Researcher: The target is a bacterial oxidoreductase of the short-chain dehydrogenase/reductase family.

Target sequence: MVALVNLAKRKFGKIDVLYNNAGIMPTATLAEDHRNEWQNMLNINVMGVLNGIPAVLPIMHEQGYGHILATDSVAGHIAYAGSAVYCGTKFAVRAIMEGLRQEELKHKIRSTIVSPGAVNTELYKSISDPKSAKDLVAAWQQTPDSALTPEDLAEAVVYAIGTPNLVSISEILIRPAGQEM

Starting minibinder: QKYKFDARIIYNPEDGIRFVILNLRQAPEEILDELREFLRLTIEVWNTPSDPEEIEEKLEEIIEEFEEIFN

In silico complex, binder last:
């Protein structure tokens, strides 16, 4: 991991941005006791972010600037029944990234989380109930403005990258306009 | 097309590693649209549950397409 980041630095000469888009969202009640899914969400959603940060920080400290971004979620602000562990991982990501922001002010390293609501992606395939996954896809096809797209997310990330150095966007919290929660 | 950014995608599904590393080099207005499209394609691949080997192939195709455009 560190070796791959150092190789990129040698080839590019510098590293301006690290963007981490980790996330899986299997859903189940806590009573169902899906321990392997819980552990996998912790490893992917939380440790995935932590695997990137220490790898780039020495380089960005030497440079005197950098920008570290991660995809979080509305689930980093509000917990939902059926997604309790997923929400816990996204609360953890929000807290870790705020800690990073405070620690790295003196090194002029910006940090941003992008916290989307519903996204029209293939994430529904991690839902263990095939009928629930199929019903979700059908609902999206009938209400095309009910979910964000990868283009919407990419636009938010690019906007955060493109601000002047003084302007540090800490969070972009975005939802489909009709999403209540 | 001589305006470009350098990008590297690092992917390791076992460790939750889904990173994009960027060198923006020169960031004139027109490369922001290309950066947006690069990120859109990459986010779309990562948000599609698939075999890790299939994901790696799609990510490699994205990098090759962008290297070809900017070389």
């Amino acid at each position: 991991m560190v070796a791959l980041v150092n190789l990129a630095k040698r080839k590019f000469g510098k590293i301006d941005v690290l963007y981490n888009n980790a996330g899986i969202m299997p859903t189940a009640t806590l009573a169902e006791d899906h321990r392997n899914e819980w552990q996998n969400m912790l490893n992917i959603n939380v440790m995935g972010v932590l695997n990137g940060i220490p790898a780039v920080l020495p380089i960005m400290h030497e440079q005197g600037y950098g920008h570290i971004l991660a995809t979080d979620s509305v689930a980093g602000h509000i917990a939902y029944a059926g997604s309790a562990v997923y929400c816990g991982t996204k609360f953890a990501v929000r807290a870790i990234m705020e800690g990073l922001r405070q620690e790295e002010l003196k090194h002029k390293i910006r940090s941003t989380i992008v916290s989307p609501g519903a996204v029209n992606t293939e994430l529904y395939k991690s839902i263990s109930d095939p009928k629930s996954a199929k019903d979700l896809v059908a609902a999206w096809q009938q209400t095309p403005d009910s979910a964000l797209t990868p283009e919407d997310l990419a636009e938010a990330v690019v906007y955060a990258i493109g601000t002047p150095n003084l302007v540090s966007i800490s969070e972009i919290l975005i939802r489909p306009a009709g999403q209540e929660m | 097309q001589k305006y470009k950014f350098d990008a590297r995608i690092i992917y390791n599904p076992e460790d939750g590693i889904r990173f994009v590393i960027l060198n923006l080099r020169q960031a004139p207005e027109e490369i922001l649209d290309e950066l947006r499209e690069f990120l859109r394609l990459t986010i779309e691949v990562w948000n599609t549950p698939s075999d890790p080997e299939e994901i790696e192939e799609k990510l490699e195709e994205i990098i090759e397409e962008f290297e070809e455009i900017f070389n």

Modeller: All the structures and outcomes here are computed, and nothing has been measured at the bench.

Researcher: The first round is R18→F, in the binder's second strand. R18 rests against target N21, and their backbones hydrogen-bond. What happens?

Modeller: It ranks worse than the starting design, which remains the reference. F18 only grazes target Y19 and N20, the backbone bond goes, and binder I17, F19 and I21 lose contacts with target M1 or V5. The rigid ring probably unsettles the strand pairing.

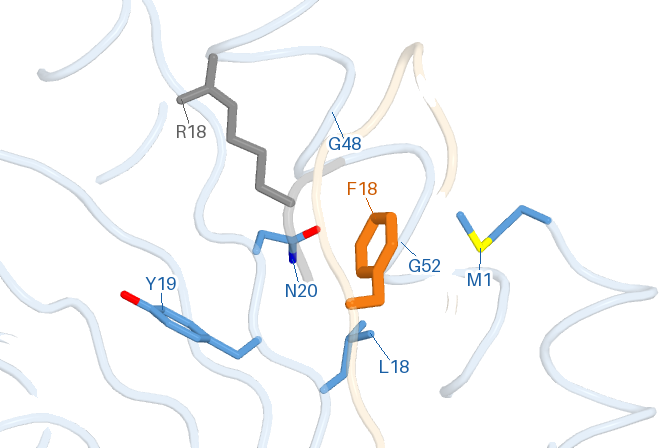
R18→F near target Y19 and N20, with the old binder overlaid on the new pose, the old side chain gray, the new one orange and target residues blue. In every panel, a dashed line is a polar contact in that particular model; the text counts only contacts that most of the models share.

Researcher: What about A7→V with D15→N? Binder A7, in the first strand, hardly reaches target F12, while D15, in a loop, makes a backbone hydrogen bond to target N51.

Modeller: That pair ranks far worse, and no reliable pose emerges. Extra bulk at 7 or the lost charge at 15 could be responsible, but the two can't be separated.

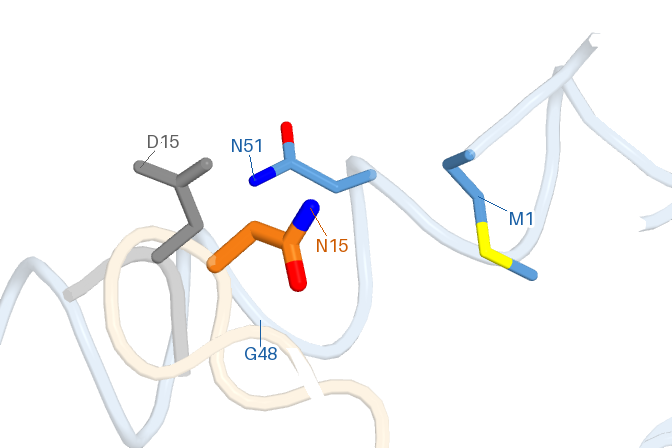
D15→N with target M1, G48 and N51.

Researcher: Take D6→S with R36→K. D6, in the binder's first strand, touches target F12. R36, in its first helix, lies against target A154, E155 and V158.

Modeller: The ranking is about level, so neither swap is kept. S6 still touches target F12, K36 retains E155 and V158, and binder I21 picks up target A8. Lysine preserves the positive charge and a long stem, which may be why little changes.

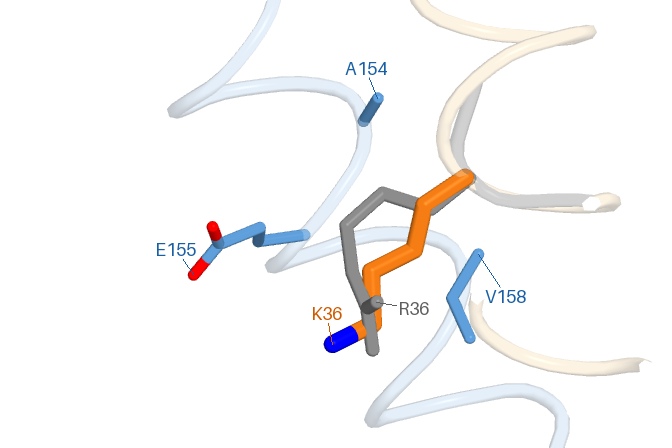
R36→K with target A154, E155 and V158.

Researcher: And A7→L with I10→N? Both are in the binder's first strand, where A7 grazes target F12 and I10 sits against target L4.

Modeller: Far worse is how it ranks, with no dependable placement of the binder. Asparagine would put a polar group against a leucine. However, both pairs that enlarge A7 fare badly, so crowding there is also plausible.

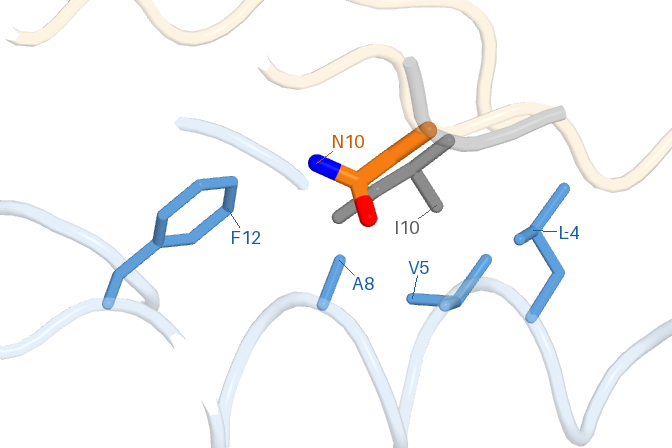
I10→N with target L4, V5, A8 and F12.

Researcher: Binder P49, in the loop after the first helix, contacts target E122, L123 and K125. How does P49→E do?

Modeller: It ranks much the same, and the reference stands. E49 finds no lasting contact, even with the target's lysine nearby, which suggests that the proline's contacts contribute little.

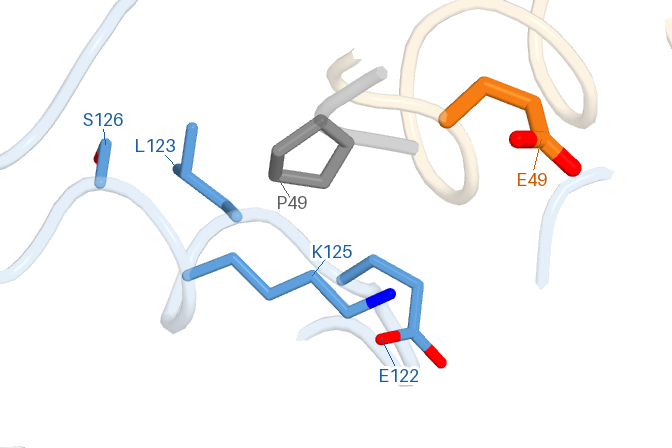
P49→E with target E122, L123, K125 and S126.

Researcher: Suppose P49→D comes with F19→I. Besides that proline, this replaces a ring in the binder's second strand that nestles among target M1, L18, N20, G48, N51 and G52.

Modeller: The design ranks worse. The pose shifts: I19 now pairs its backbone with target Y19, and binder I17 takes over from R18 in bonding to target N21. D49 has no stable partner. Since glutamate at 49 is tolerated, I suspect the short, branched isoleucine, which may not fill the ring's space, though that swap isn't isolated.

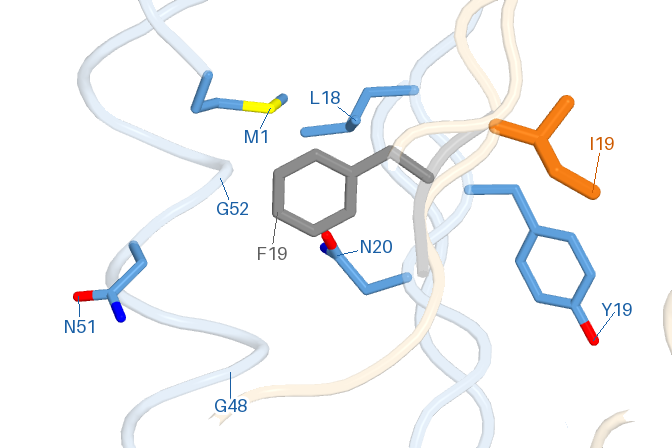
F19→I with target M1, L18, Y19, N20, G48, N51 and G52.

Researcher: Next is R25→E with L35→I. Binder R25, in a loop, brushes target K14 and D16, and L35, in the first helix, leans on target V158.

Modeller: Together they rank far worse, although E25 gains a salt bridge with target K14 and a backbone hydrogen bond to D16. I35 scarcely reaches target V158, and binder V20, I21 and R36 each lose some packing. Looser packing may outweigh the new charge pair, but either swap could be at fault.

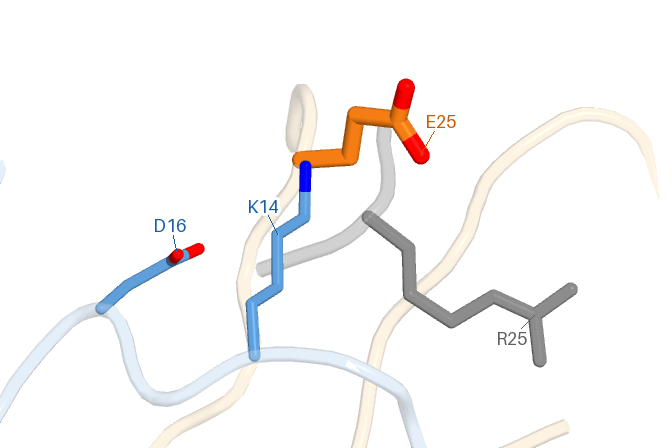
R25→E with target K14 and D16.

Researcher: What does N23→R do? N23, in the binder's second strand, lies against target F12 and K14, hydrogen-bonding to K14 and to the backbone of F12.

Modeller: This one ranks better and becomes the reference. R23 gives up the bond to target K14 but keeps the other and still lies against both residues. Binder I21 gains target A8 and F12, and binder R36 forms a salt bridge with target E155. The longer side chain may let the strand settle more snugly.

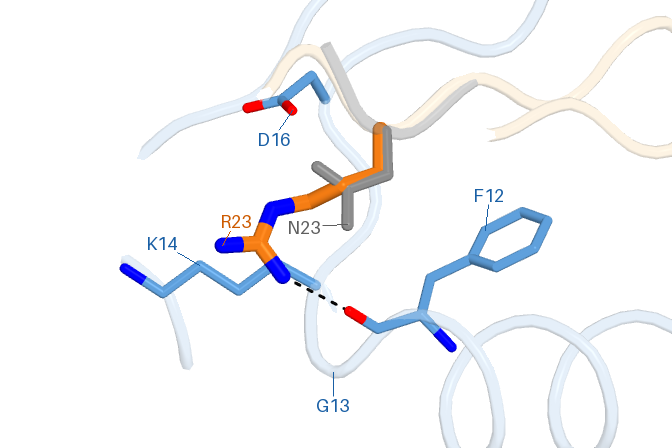
N23→R with target F12, G13, K14 and D16.

Researcher: On that background, consider F19→M with R36→L. Binder F19 now touches target M1, L18, N20, N51 and G52, and R36 has that salt bridge with target E155.

Modeller: The pair ranks better, so both swaps join R23 in the new reference. M19 keeps the ring's partners except N51. L36 loses the salt bridge but covers target A154, E155 and V158, while binder R40 leaves target P150. Flexible methionine may fit where isoleucine seemingly doesn't, and leucine suits the alanine and valine. Neither can be credited alone.

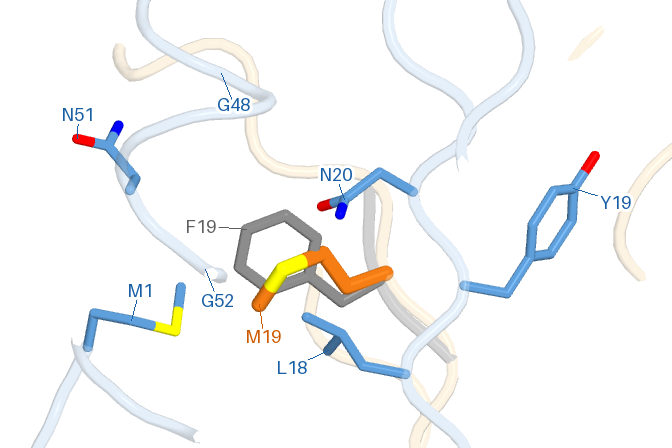
F19→M with target M1, L18, N20, N51 and G52.

Researcher: How about R25→Q with L39→D? Binder R25 now hydrogen-bonds to the backbone of target F12, and L39, in the first helix, rests on target V157.

Modeller: Against the new reference it ranks far worse, and the binder has no convincing pose. Pressing a charge against a hydrophobic surface is costly, so aspartate is the likelier cause, though losing R25 could matter too.

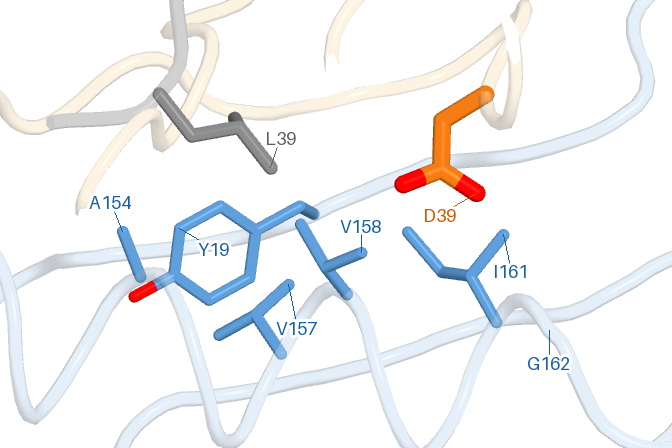
L39→D, overlaid on the earlier design's pose, with target Y19, A154, V157, V158 and I161.

Researcher: Back at binder R18, with its packing and backbone bond to target N21, what comes of R18→I?

Modeller: It ranks far worse. I18 keeps the backbone bond but not the packing, and binder D15, I17 and N47 lose contacts with target N51, M1 and E122 respectively. Both hydrophobic replacements do poorly, so arginine's long, flexible, polar side chain seems to help seat this region.

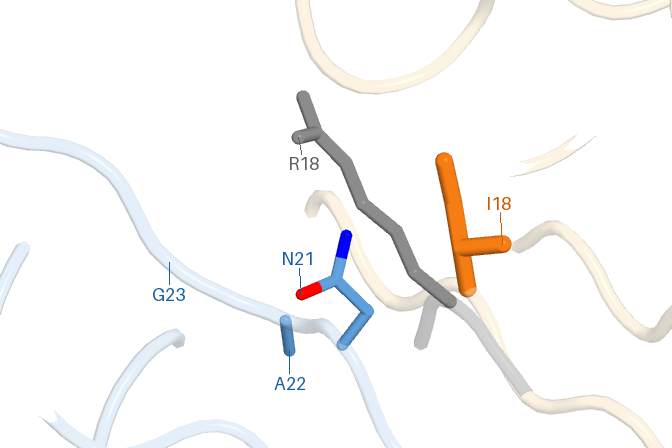
R18→I with target N21, A22 and G23.

Researcher: Binder P13 is in the loop between the strands and only skims target I44. What about P13→E?

Modeller: The ranking hardly moves, and the proline stays. E13 makes no consistent contact, and binder D15 loses its backbone bond to target N51. Position 13 is probably too peripheral to matter much.

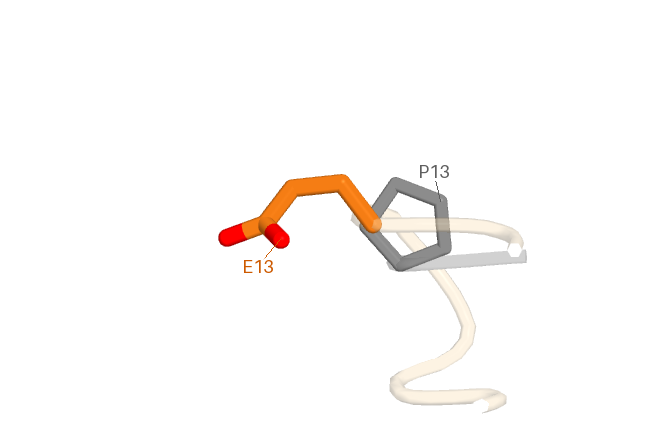
P13→E, with no target residue near enough to be drawn.

Researcher: And L39→Y by itself, replacing the binder leucine that sits on target V157?

Modeller: With tyrosine, the design ranks far worse. Y39 meets target A154 and V158 instead, while binder L35 loses target I161, I43 loses target Y19, and D15 loses its bond to target N51. The ring probably pushes the helix out of place. Taken with the aspartate round, this suggests the site wants a nonpolar side chain of moderate size.

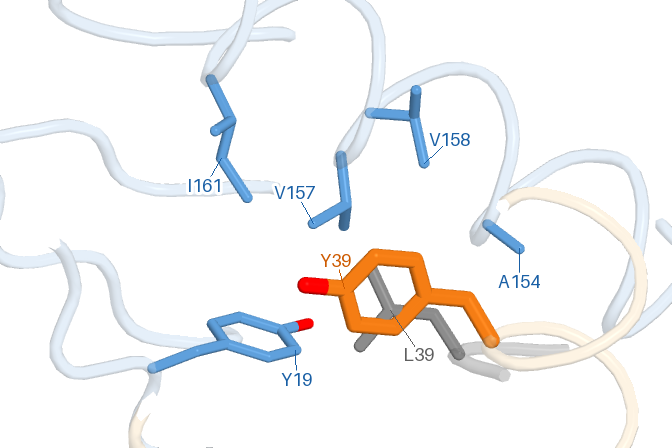
L39→Y with target Y19, A154, V157, V158 and I161.

Researcher: W46, late in the binder's first helix, lies against target N21. How does W46→F compare?

Modeller: The two rank about equally, so the reference is unchanged. F46 still meets target N21, and binder R23 gains a salt bridge with target D16, while binder R18, L35 and N47 lose contacts. A smaller aromatic ring appears to suffice.

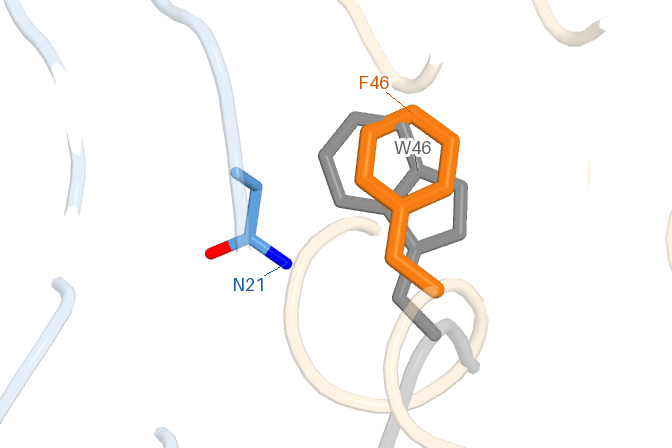
W46→F with target N21.

Researcher: Now take L24→A with N47→R. L24 closes the binder's second strand, touching target D16 and making a backbone hydrogen bond to it. N47, in the first helix, touches target T121 and bonds backbone to backbone with E122.

Modeller: That combination ranks far worse. A24 keeps its bond but loses the packing, and R47 reaches target V119 and T121 without the E122 bond. Binder R23 exchanges its bond to target F12 for a salt bridge with D16, and other packing shifts. Both ends of the interface seem disturbed, so I can't single out one swap.

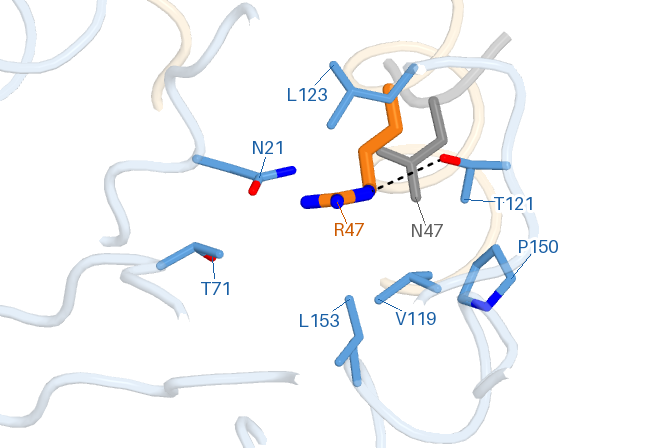
N47→R with target N21, V119, T121 and L123.

Researcher: What about L24→R with L35→M? Binder L24 has those contacts with target D16, and L35 now rests on target V158 and I161.

Modeller: They rank far worse, leaving no trustworthy pose. Arginine might be expected to pair with target D16, but there are no contacts to explain the result. Either leucine could be helping to hold the binder in shape.

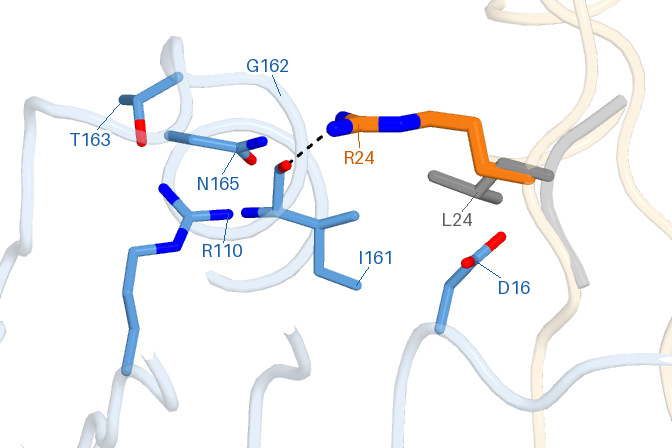
L24→R with target D16, R110, I161 and G162.

Researcher: Which design comes out best overall?

Modeller: The one carrying N23→R, F19→M and R36→L. It ranks far better than the start, and its predicted interface is confident.

Final sequence: QKYKFDARIIYNPEDGIRMVILRLRQAPEEILDELLEFLRLTIEVWNTPSDPEEIEEKLEEIIEEFEEIFN

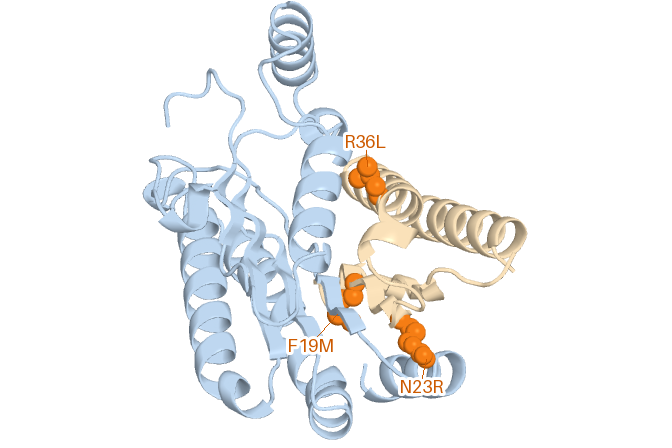
The final complex, with the target pale blue, the binder pale orange and the side chains that differ from the start as orange spheres.

Researcher: So what does this target want from a binder?

Modeller: The predictions favor a strand and a helix working together. Binder residues 18 to 24 run along target D16 to N21, with backbone bonds from R18, V20, L22 and L24. Arginine is preferred at 18 and 23. Binder I21 supplies hydrophobic packing against target V5, A8, F12 and I15, and position 19 suits methionine or phenylalanine near target M1, L18 and G52.

In the binder's helix, the favored design sets leucines at 35, 36 and 39 and isoleucine at 43 against the target helix spanning P150 to I161, though L36 and M19 are supported only as a pair. Either aromatic tried serves at binder 46, and positions 6, 13 and 49 look tolerant.

Avoid hydrophobic replacements at binder 18, and a large ring or probably a charge at 39. On the weaker evidence of paired swaps, be wary of isoleucine at 19 and of changing binder A7, I10, D15, L24, R25, L35 or N47. A new salt bridge is not enough for better predicted binding if strand pairing or packing suffers.